Mutational trials on a minibinder against a Bosea DUF305 protein

The starting design was a 69-residue minibinder that laid two helices against its target, a DUF305 domain-containing protein from Bosea. Every structure described here, and every gain, loss or neutral result, was computed rather than measured.

Target sequence: MAFSLGTILTRITDGPVLAQHHGHAAPHAHGPKGGAAPPPATVQGPTAGPAPASATPPAPAGYDVFIRDMHVGMEKMMQDMHADPPSGDPDIDFLVMMVPHHWGAVEMARLVLRHGRDPLVREIAQTILAGQQTEMQGMRGRLDALRRGTDDYPSLSGNRGP

Starting design: PLFSNEGLSPEERKEFVAYVKLRLFHAEQALAKFLAKRAANGDGDEDNLINIEALEKYIRPMREFLAKA

Predicted starting complex, target first:
């Protein structure tokens, strides 16, 4: 009997934090620490003395390296996603683009593990890094098999054929 | 536990075990690559050590689950 993707997806967690809090890494889970000051706090207005401006503390040591490397990784990801012309096979084209896309997420997670200090954000990054590294291995293996026109790579749901 | 058969029918448990085995296979391949890099180049590459640690933490519960299945 073929595997049921619905059954597998409802039973799998990427990690206890992600499954219990947001389902996935919530887009805005940076929450209380990262909240931007209201627009008036960014203007040199006399709302209050300098106290509201201190809501934006100095960047920690290494922040310039962190943000530069985040942008460099994003640029490389985009370059690699567009490096090959489309093959005309949507299964191949998906894998060709999704591998470098996953690499981009892994790079961002690694940078947060190198530079970040929040235990929950670090746990989220660790789950993303390991899970997407794992998925990249399977995607690379399947892509190689599709390019050879073979069905010799492991699959839960069978193979499409050459 | 991170991986659990709780609430699954016998057929669903079999499918889930097969899924965890396949995911573990790929995770171990990824880990082997980074371990080989460490054996060749030593412990000076912090990014490689981060990859290894994350994958080992990811793999451990899958191995524990499969050992009980």
């Amino acid at each position: 009997m073929a595997f049921s993707l619905g059954t597998i997806l409802t039973r799998i967690t990427d990690g206890p934090v992600l499954a219990q809090h947001h389902g996935h890494a919530a887009p805005h889970a940076h929450g209380p620490k990262g909240g931007a000051a209201p627009p008036p706090a960014t203007v040199q207005g006399p709302t209050a003395g300098p106290a509201p401006a201190s809501a934006t503390p100095p960047a920690p040591a290494g922040y310039d390296v962190f943000i530069r490397d985040m942008h460099v990784g994003m640029e490389k990801m985009m370059q690699d996603m567009h490096a090959d012309p489309p093959s005309g096979d949507p299964d191949i084209d998906f894998l060709v683009m999704m591998v470098p896309h996953h690499w981009g997420a892994v790079e961002m997670a690694r940078l947060v593990l190198r530079h970040g200090r929040d235990p929950l954000v670090r746990e989220i990054a660790q789950t993303i890094l390991a899970g997407q590294q794992t998925e990249m291995q399977g995607m690379r293996g399947r892509l190689d098999a599709l390019r050879r026109g073979t069905d010799d790579y492991p699959s839960l749901s069978g193979n499409r054929g050459p | 536990p991170l991986f659990s058969n709780e609430g699954l029918s016998p057929e669903e448990r079999k499918e889930f075990v097969a899924y965890v085995k396949l995911r573990l296979f790929h995770a171990e391949q990824a880990l082997a690559k980074f371990l080989a890099k460490r054996a060749a180049n030593g412990d000076g590459d912090e990014d490689n050590l981060i990859n290894i640690e994350a994958l080992e933490k990811y793999i451990r519960p899958m191995r524990e689950f499969l050992a009980k299945a």

The binder's opening loop and the start of helix 1 met the target's N-terminal region, where binder F16 and Y19 both touched target I12. Further along helix 1, R23 formed a salt bridge with target E135, and H26 sat among target T134, Q137, G138 and Y153, hydrogen bonding to the last. In helix 2, E46 and D47 paired with target R114, I50 rested on target R110 and L113, and L55 and Y58 covered target A130. Each trial was made on, and compared with, the best design so far, called the working design.

Trial 1. K33D left the ranking essentially unchanged. In helix 1, K33 had held its positive charge close to target R140, whereas the aspartate hydrogen bonded to target Q137. Removing a like-charge pair brought no net gain, perhaps because a flexible lysine had paid little for it, and K33 stayed.

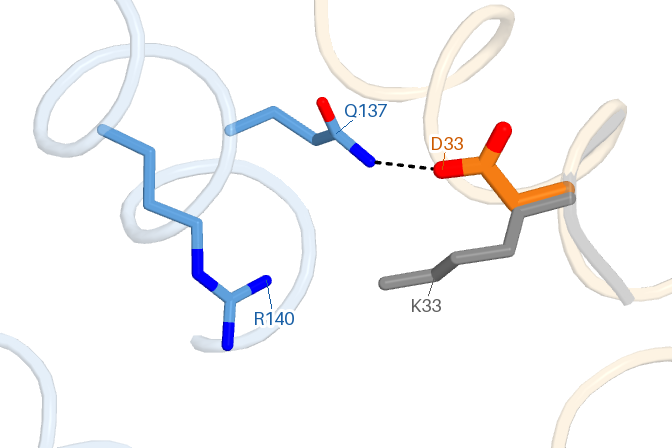
K33D near target Q137 and R140, with the old side chain in gray, the new one in orange and target residues in blue. The close-ups each come from a single predicted structure, whose polar contacts are dashed; the text goes by what most predictions agree on, which may be fewer bonds.

Trial 2. L55E gave a poorer predicted binder and was dropped. The helix 2 leucine had rested on target A130, whose methyl group suits a nonpolar partner. The glutamate could not be placed reliably, so the loss of that hydrophobic match was only a plausible explanation.

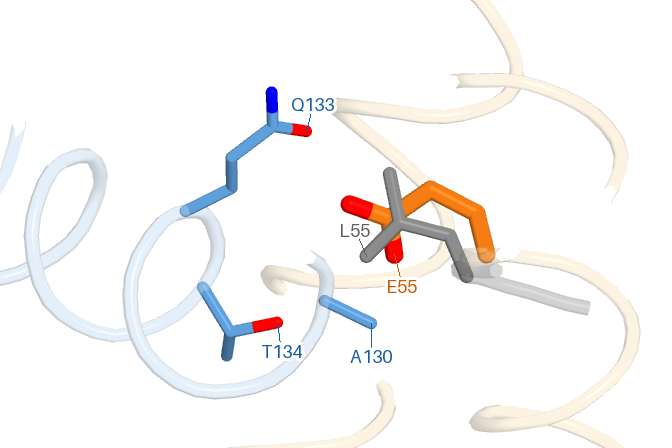
L55E with target A130, Q133 and T134.

Trial 3. With A27S, the modelled interface neither improved nor deteriorated. Alanine and serine both lay against target T134 from the middle of helix 1. The site apparently accepted a small hydroxyl without rewarding it, and the alanine was retained.

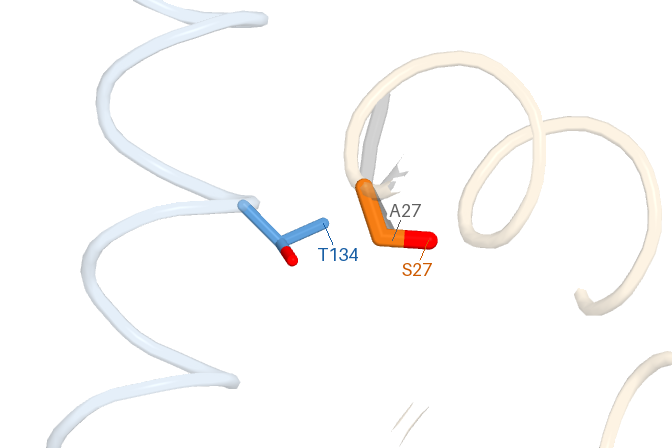
A27S beside target T134.

Trial 4. E15Q ranked level with the working design and was not kept. E15, early in helix 1, had touched target F3. The glutamine found no lasting partner and the binder shifted, which suggested that the original contact contributed little.

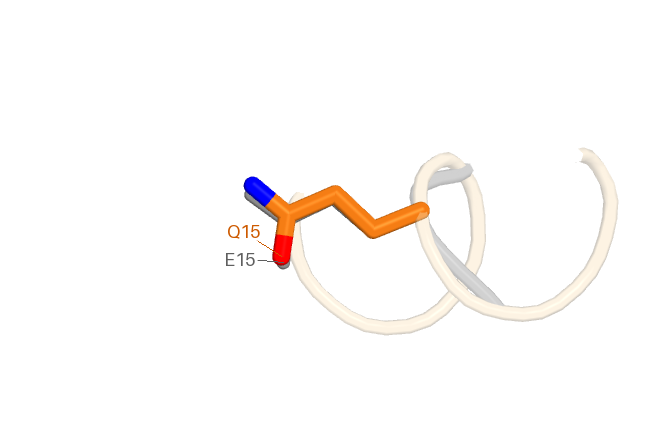
E15Q, with the old binder overlaid on the new pose and no target residue near enough to draw.

Trial 5. N51T was predicted to stabilize the complex. The helix 2 asparagine had hydrogen bonded to target R110; threonine preserved that bond and also leaned on target Q133. Its hydroxyl and methyl groups allow polar and nonpolar contact at once, which may explain the gain. Elsewhere, binder K57 lost its hydrogen bond to target Q126, and binder D47 came near the like charge of target E107. N51T entered the working design.

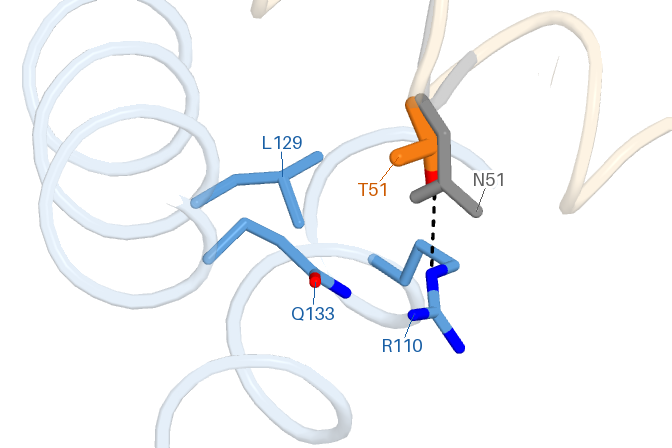
N51T with target R110, L129 and Q133.

Trial 6. N41E made no appreciable difference to predicted binding. Neither side chain at this late helix 1 position engaged the target consistently. The pose moved, and binder K33 lost a hydrogen bond that it made to target Q137 in the working design. The mutation was set aside.

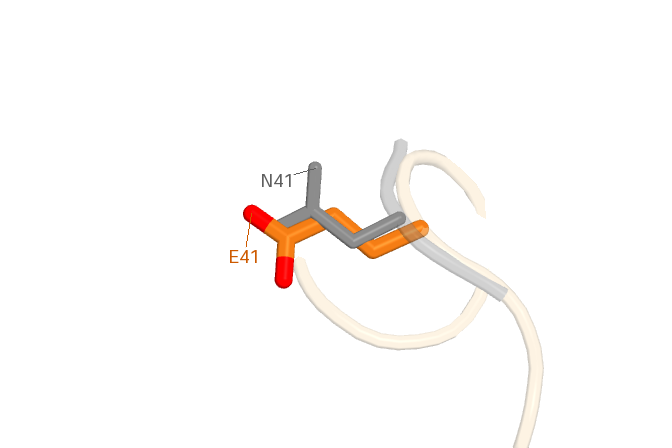
N41E, with no target residue close enough to show.

Trial 7. The modelled interface deteriorated sharply with A30L. In helix 1, A30 had only grazed target Q133 and Q137, while leucine pressed against both and against T134. Binder Q29 and K33 lost their contacts with target Q137, although binder A54 and K57 picked up target Q126. The larger side chain probably wedged into a space where the helices needed to lie close, so A30 remained.

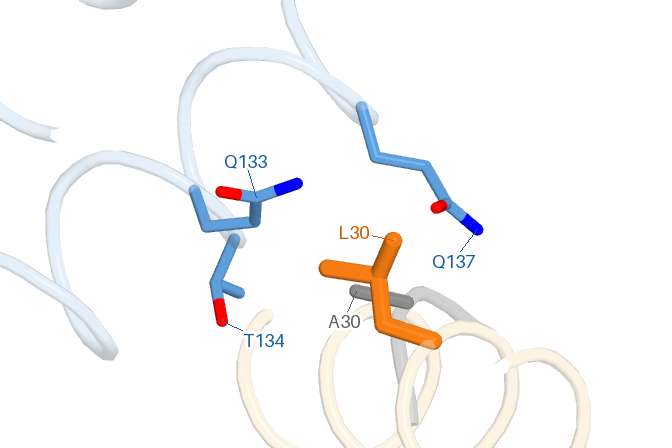
A30L facing target Q133, T134 and Q137.

Trial 8. L2I was neutral in the ranking. In the opening loop, L2 had made only glancing contact with target R11, and the isoleucine formed a backbone-to-backbone hydrogen bond with target T13. Such a bond does not directly involve the side chain, and the starting design had also reached T13 with leucine. L2 was left in place.

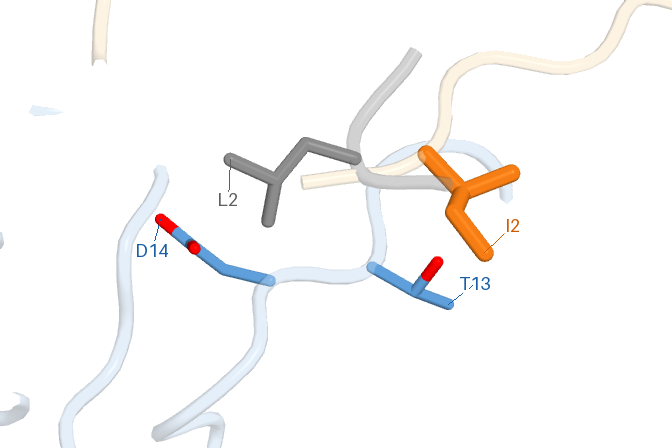
L2I near target T13 and D14.

Trial 9. R23Q produced an about equally good predicted binder and was not adopted. The helix 1 arginine had lain against target E135 in a salt bridge, whereas glutamine merely brushed target T134. Binder L55 gained contact with target Q133, and binder K33 lost its bond to target Q137. Either the salt bridge was worth little, as is common for pairs exposed to water, or the new contact offset its loss.

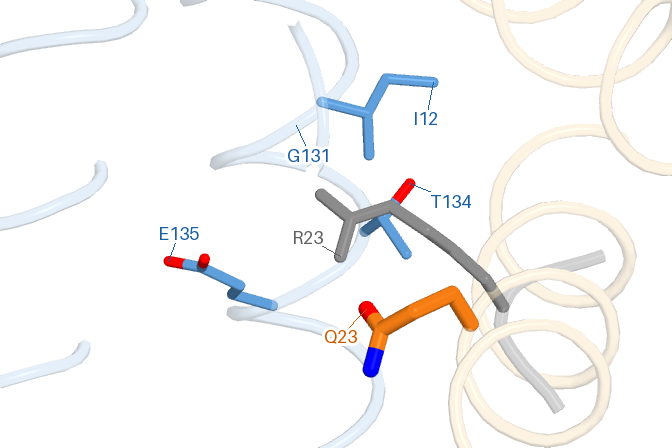
R23Q with target I12, G131, T134 and E135.

Trial 10. L55W ranked far worse and was discarded. It replaced the leucine over target A130 with a much larger ring system, whose modelled position was uncertain. Crowding was a reasonable guess. Taken with L55E, the result suggested that this site needed moderate size as well as nonpolar character.

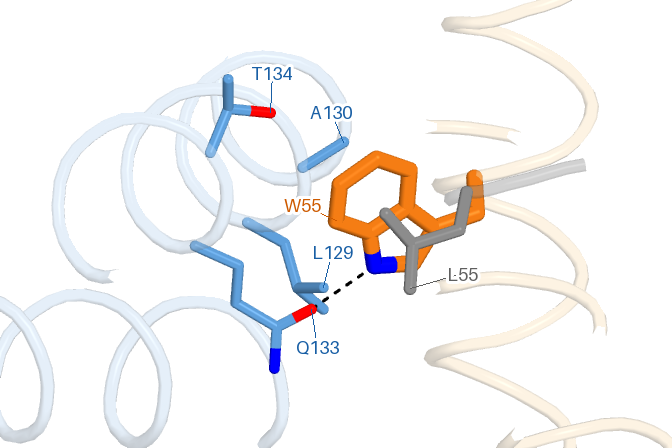
L55W with target L129, A130, Q133 and T134.

Trial 11. E46W yielded a better predicted binder. Near the start of helix 2, E46 had formed a salt bridge with target R114. Tryptophan gave up the charge pair but stayed against R114 and extended to target L113 and P32. A broad indole can cover both a leucine and the long side chain of an arginine, which probably outweighed the lost salt bridge. Binder K33 also lost its bond to target Q137. E46W joined N51T in the working design.

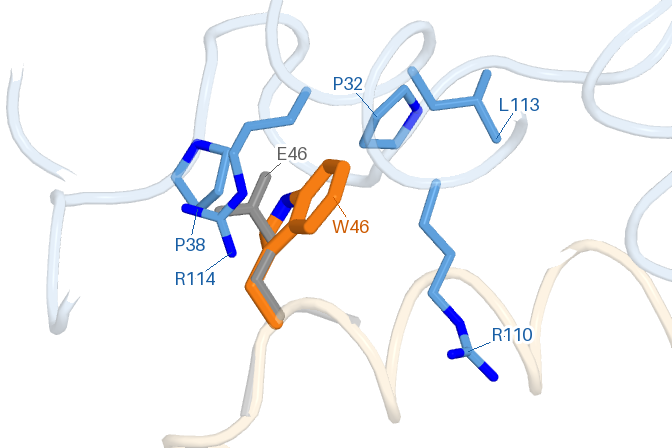
E46W with target P32, R110, L113 and R114, the old binder overlaid on the new pose.

Trial 12. A54L was predicted to destabilize the complex severely. The helix 2 alanine had sat against target L129, and leucine reached target Q126 as well. The binder shifted: its T51 gained target L129, but its I50 left target L113 and its Y19 left target I8. As at position 30, extra bulk at a close approach seemed to unseat contacts elsewhere. The alanine stayed.

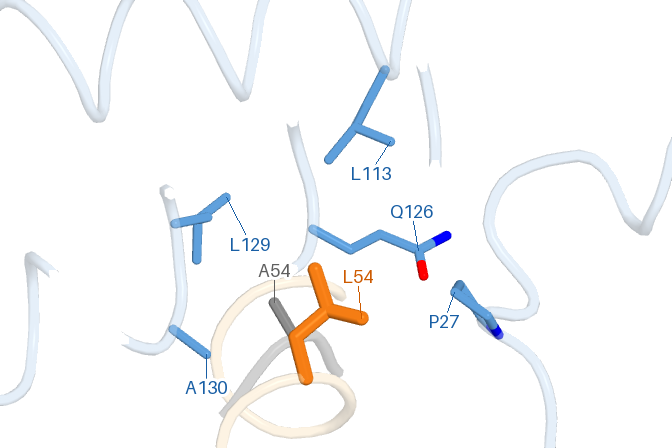
A54L with target L113, Q126, L129 and A130.

Trial 13. The ranking held steady with N5E, which was not carried forward. The loop asparagine had skimmed target R11, and glutamate had no consistent partner. In the shifted pose, binder S4 lost a backbone hydrogen bond to target R11, while binder F16 and A54 gained contacts with target I12 and Q126, respectively. These small changes may have cancelled.

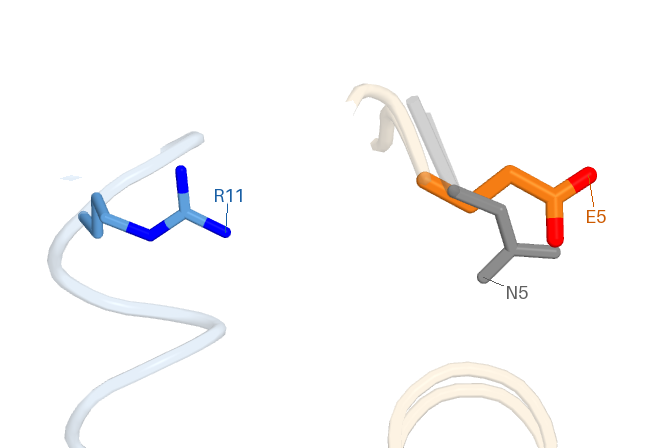
N5E near target R11.

Trial 14. Y19E improved the modelled interface. The helix 1 tyrosine had lain against the nonpolar target residues I8, I12 and L156, whereas glutamate only just reached target N159. The pose changed, bringing binder A54 onto target Q126, while binder S4 lost its bond to target R11 and binder R23 no longer lay against target E135. The contacts did not explain the gain. The working design became Y19E/E46W/N51T.

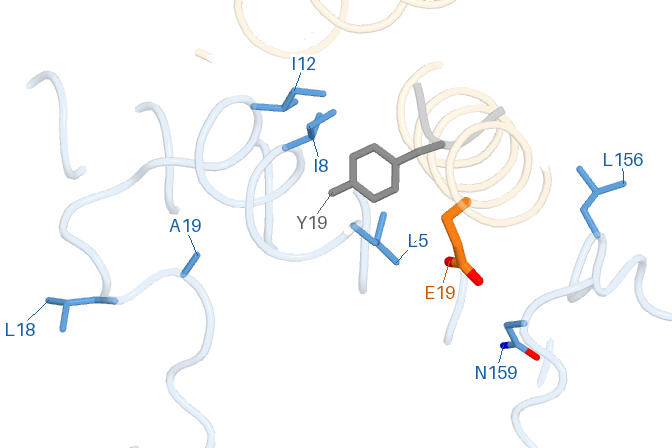
Y19E with target residues including I8, I12, L156 and N159.

Trial 15. F16R had no clear effect on predicted binding. The helix 1 phenylalanine had been touching target I8; arginine made no persistent contact, and the binder moved. An aromatic group here therefore appeared dispensable, but with nothing gained, F16 was retained.

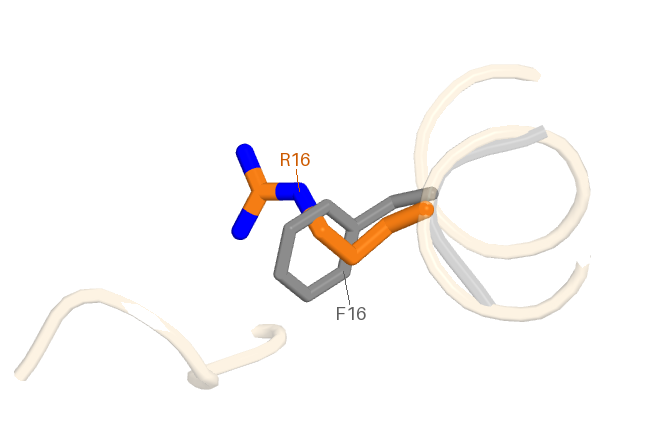
F16R, with the old binder superimposed on the new pose and no target residue within drawing range.

Trial 16. Q29E ranked about the same as the working design. Like the helix 1 glutamine, glutamate rested on target Q137, and in a shifted pose it added a hydrogen bond to target Y153. That bond may only have repaid the cost of taking water from a carboxylate. Q29 stayed.

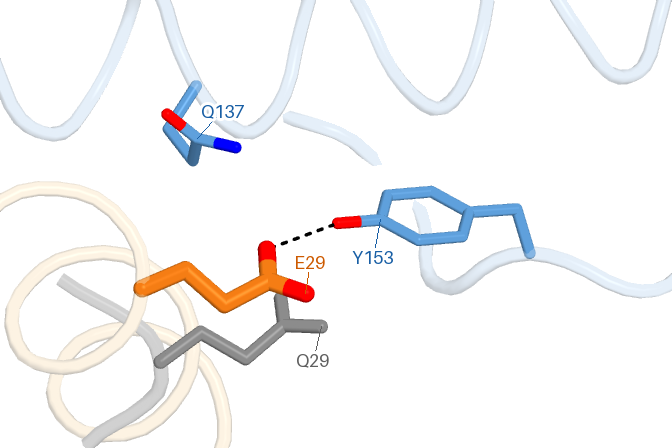
Q29E with target Q137 and Y153.

Trial 17. L55E, now made on Y19E/E46W/N51T, was a far poorer predicted binder. This time the glutamate could be placed: in a shifted pose it kept the leucine's contact with target A130 and hydrogen bonded to target T134. The bond probably could not compensate for putting a charge against a nonpolar surface. Leucine was kept, having outranked both substitutes.

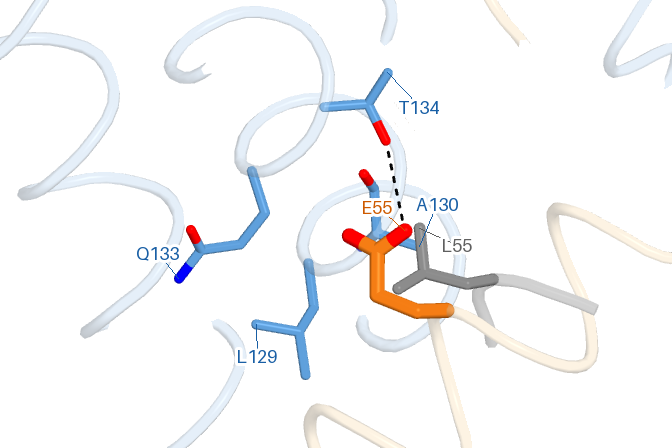
L55E beside target L129, A130, Q133 and T134.

Trial 18. P61D ranked better and was taken into the working design. Neither residue at this helix 2 position made lasting contact with the target. As the pose adjusted, binder R23 settled back against target E135, while binder H26 and A54 lost contacts with target T134 and Q126, respectively. Proline interrupts a helix's backbone hydrogen bonds, so its removal may have helped helix 2 sit better, although the contacts alone did not establish a cause.

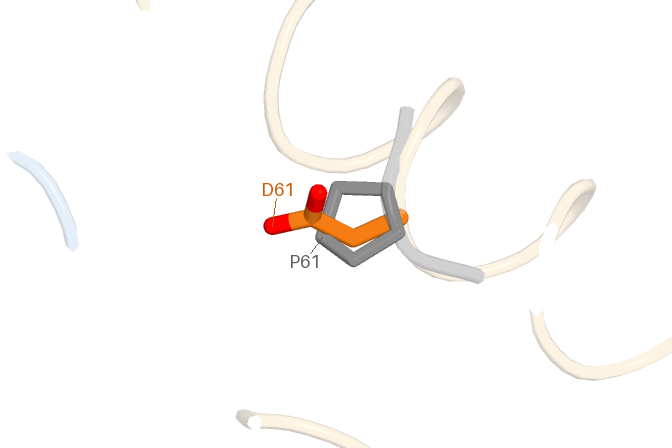
P61D, with the old binder laid over the new pose and no target residue close enough to appear.

The best design overall was Y19E/E46W/N51T/P61D. It ranked far better than the starting design, and its interface was predicted with confidence.

Final design: PLFSNEGLSPEERKEFVAEVKLRLFHAEQALAKFLAKRAANGDGDWDNLITIEALEKYIRDMREFLAKA

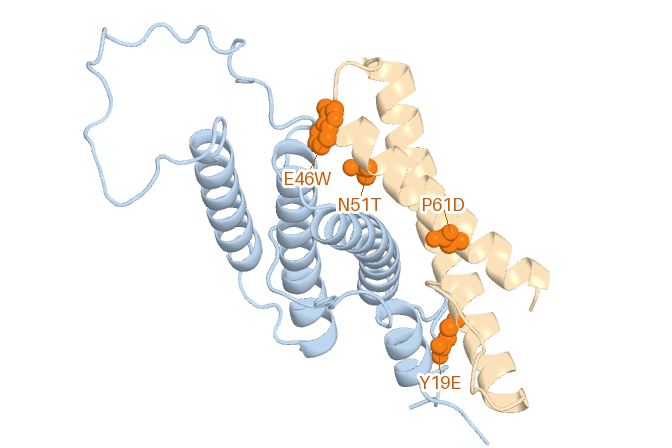
The whole final complex, with the target in pale blue, the binder in pale orange and the side chains that differ from the start as orange spheres.

The predictions favored a binder whose helix 2 fitted closely to the target's helices. That meant a broad aromatic at position 46 over target L113 and R114, and a threonine at 51 hydrogen bonding to target R110. Position 55 did best with a medium nonpolar side chain on target A130, and position 61 did better with aspartate than with proline. Alanine was strongly preferred to leucine at positions 30 and 54, which faced the target helix running from Q126 to R140.

Binder H26 on target Y153, D47 on R114, I50 on R110 and L113, and Y58 on A130, G131 and T134 were present in both the starting and final interfaces, but their importance was never tested. The binder's opening loop and early helix 1 were more forgiving. Glutamate was preferred to tyrosine at position 19 and touched target I8 and L156 in the final model, though the reason for that preference remained unclear.

On these predictions, the things to avoid were added bulk at binder positions 30 and 54, and a carboxylate or a large ring at 55. Exchanging polar side chains at positions 15, 23, 29 and 33 made little difference, and an extra contact or hydrogen bond was not in itself a sign of a better predicted binder.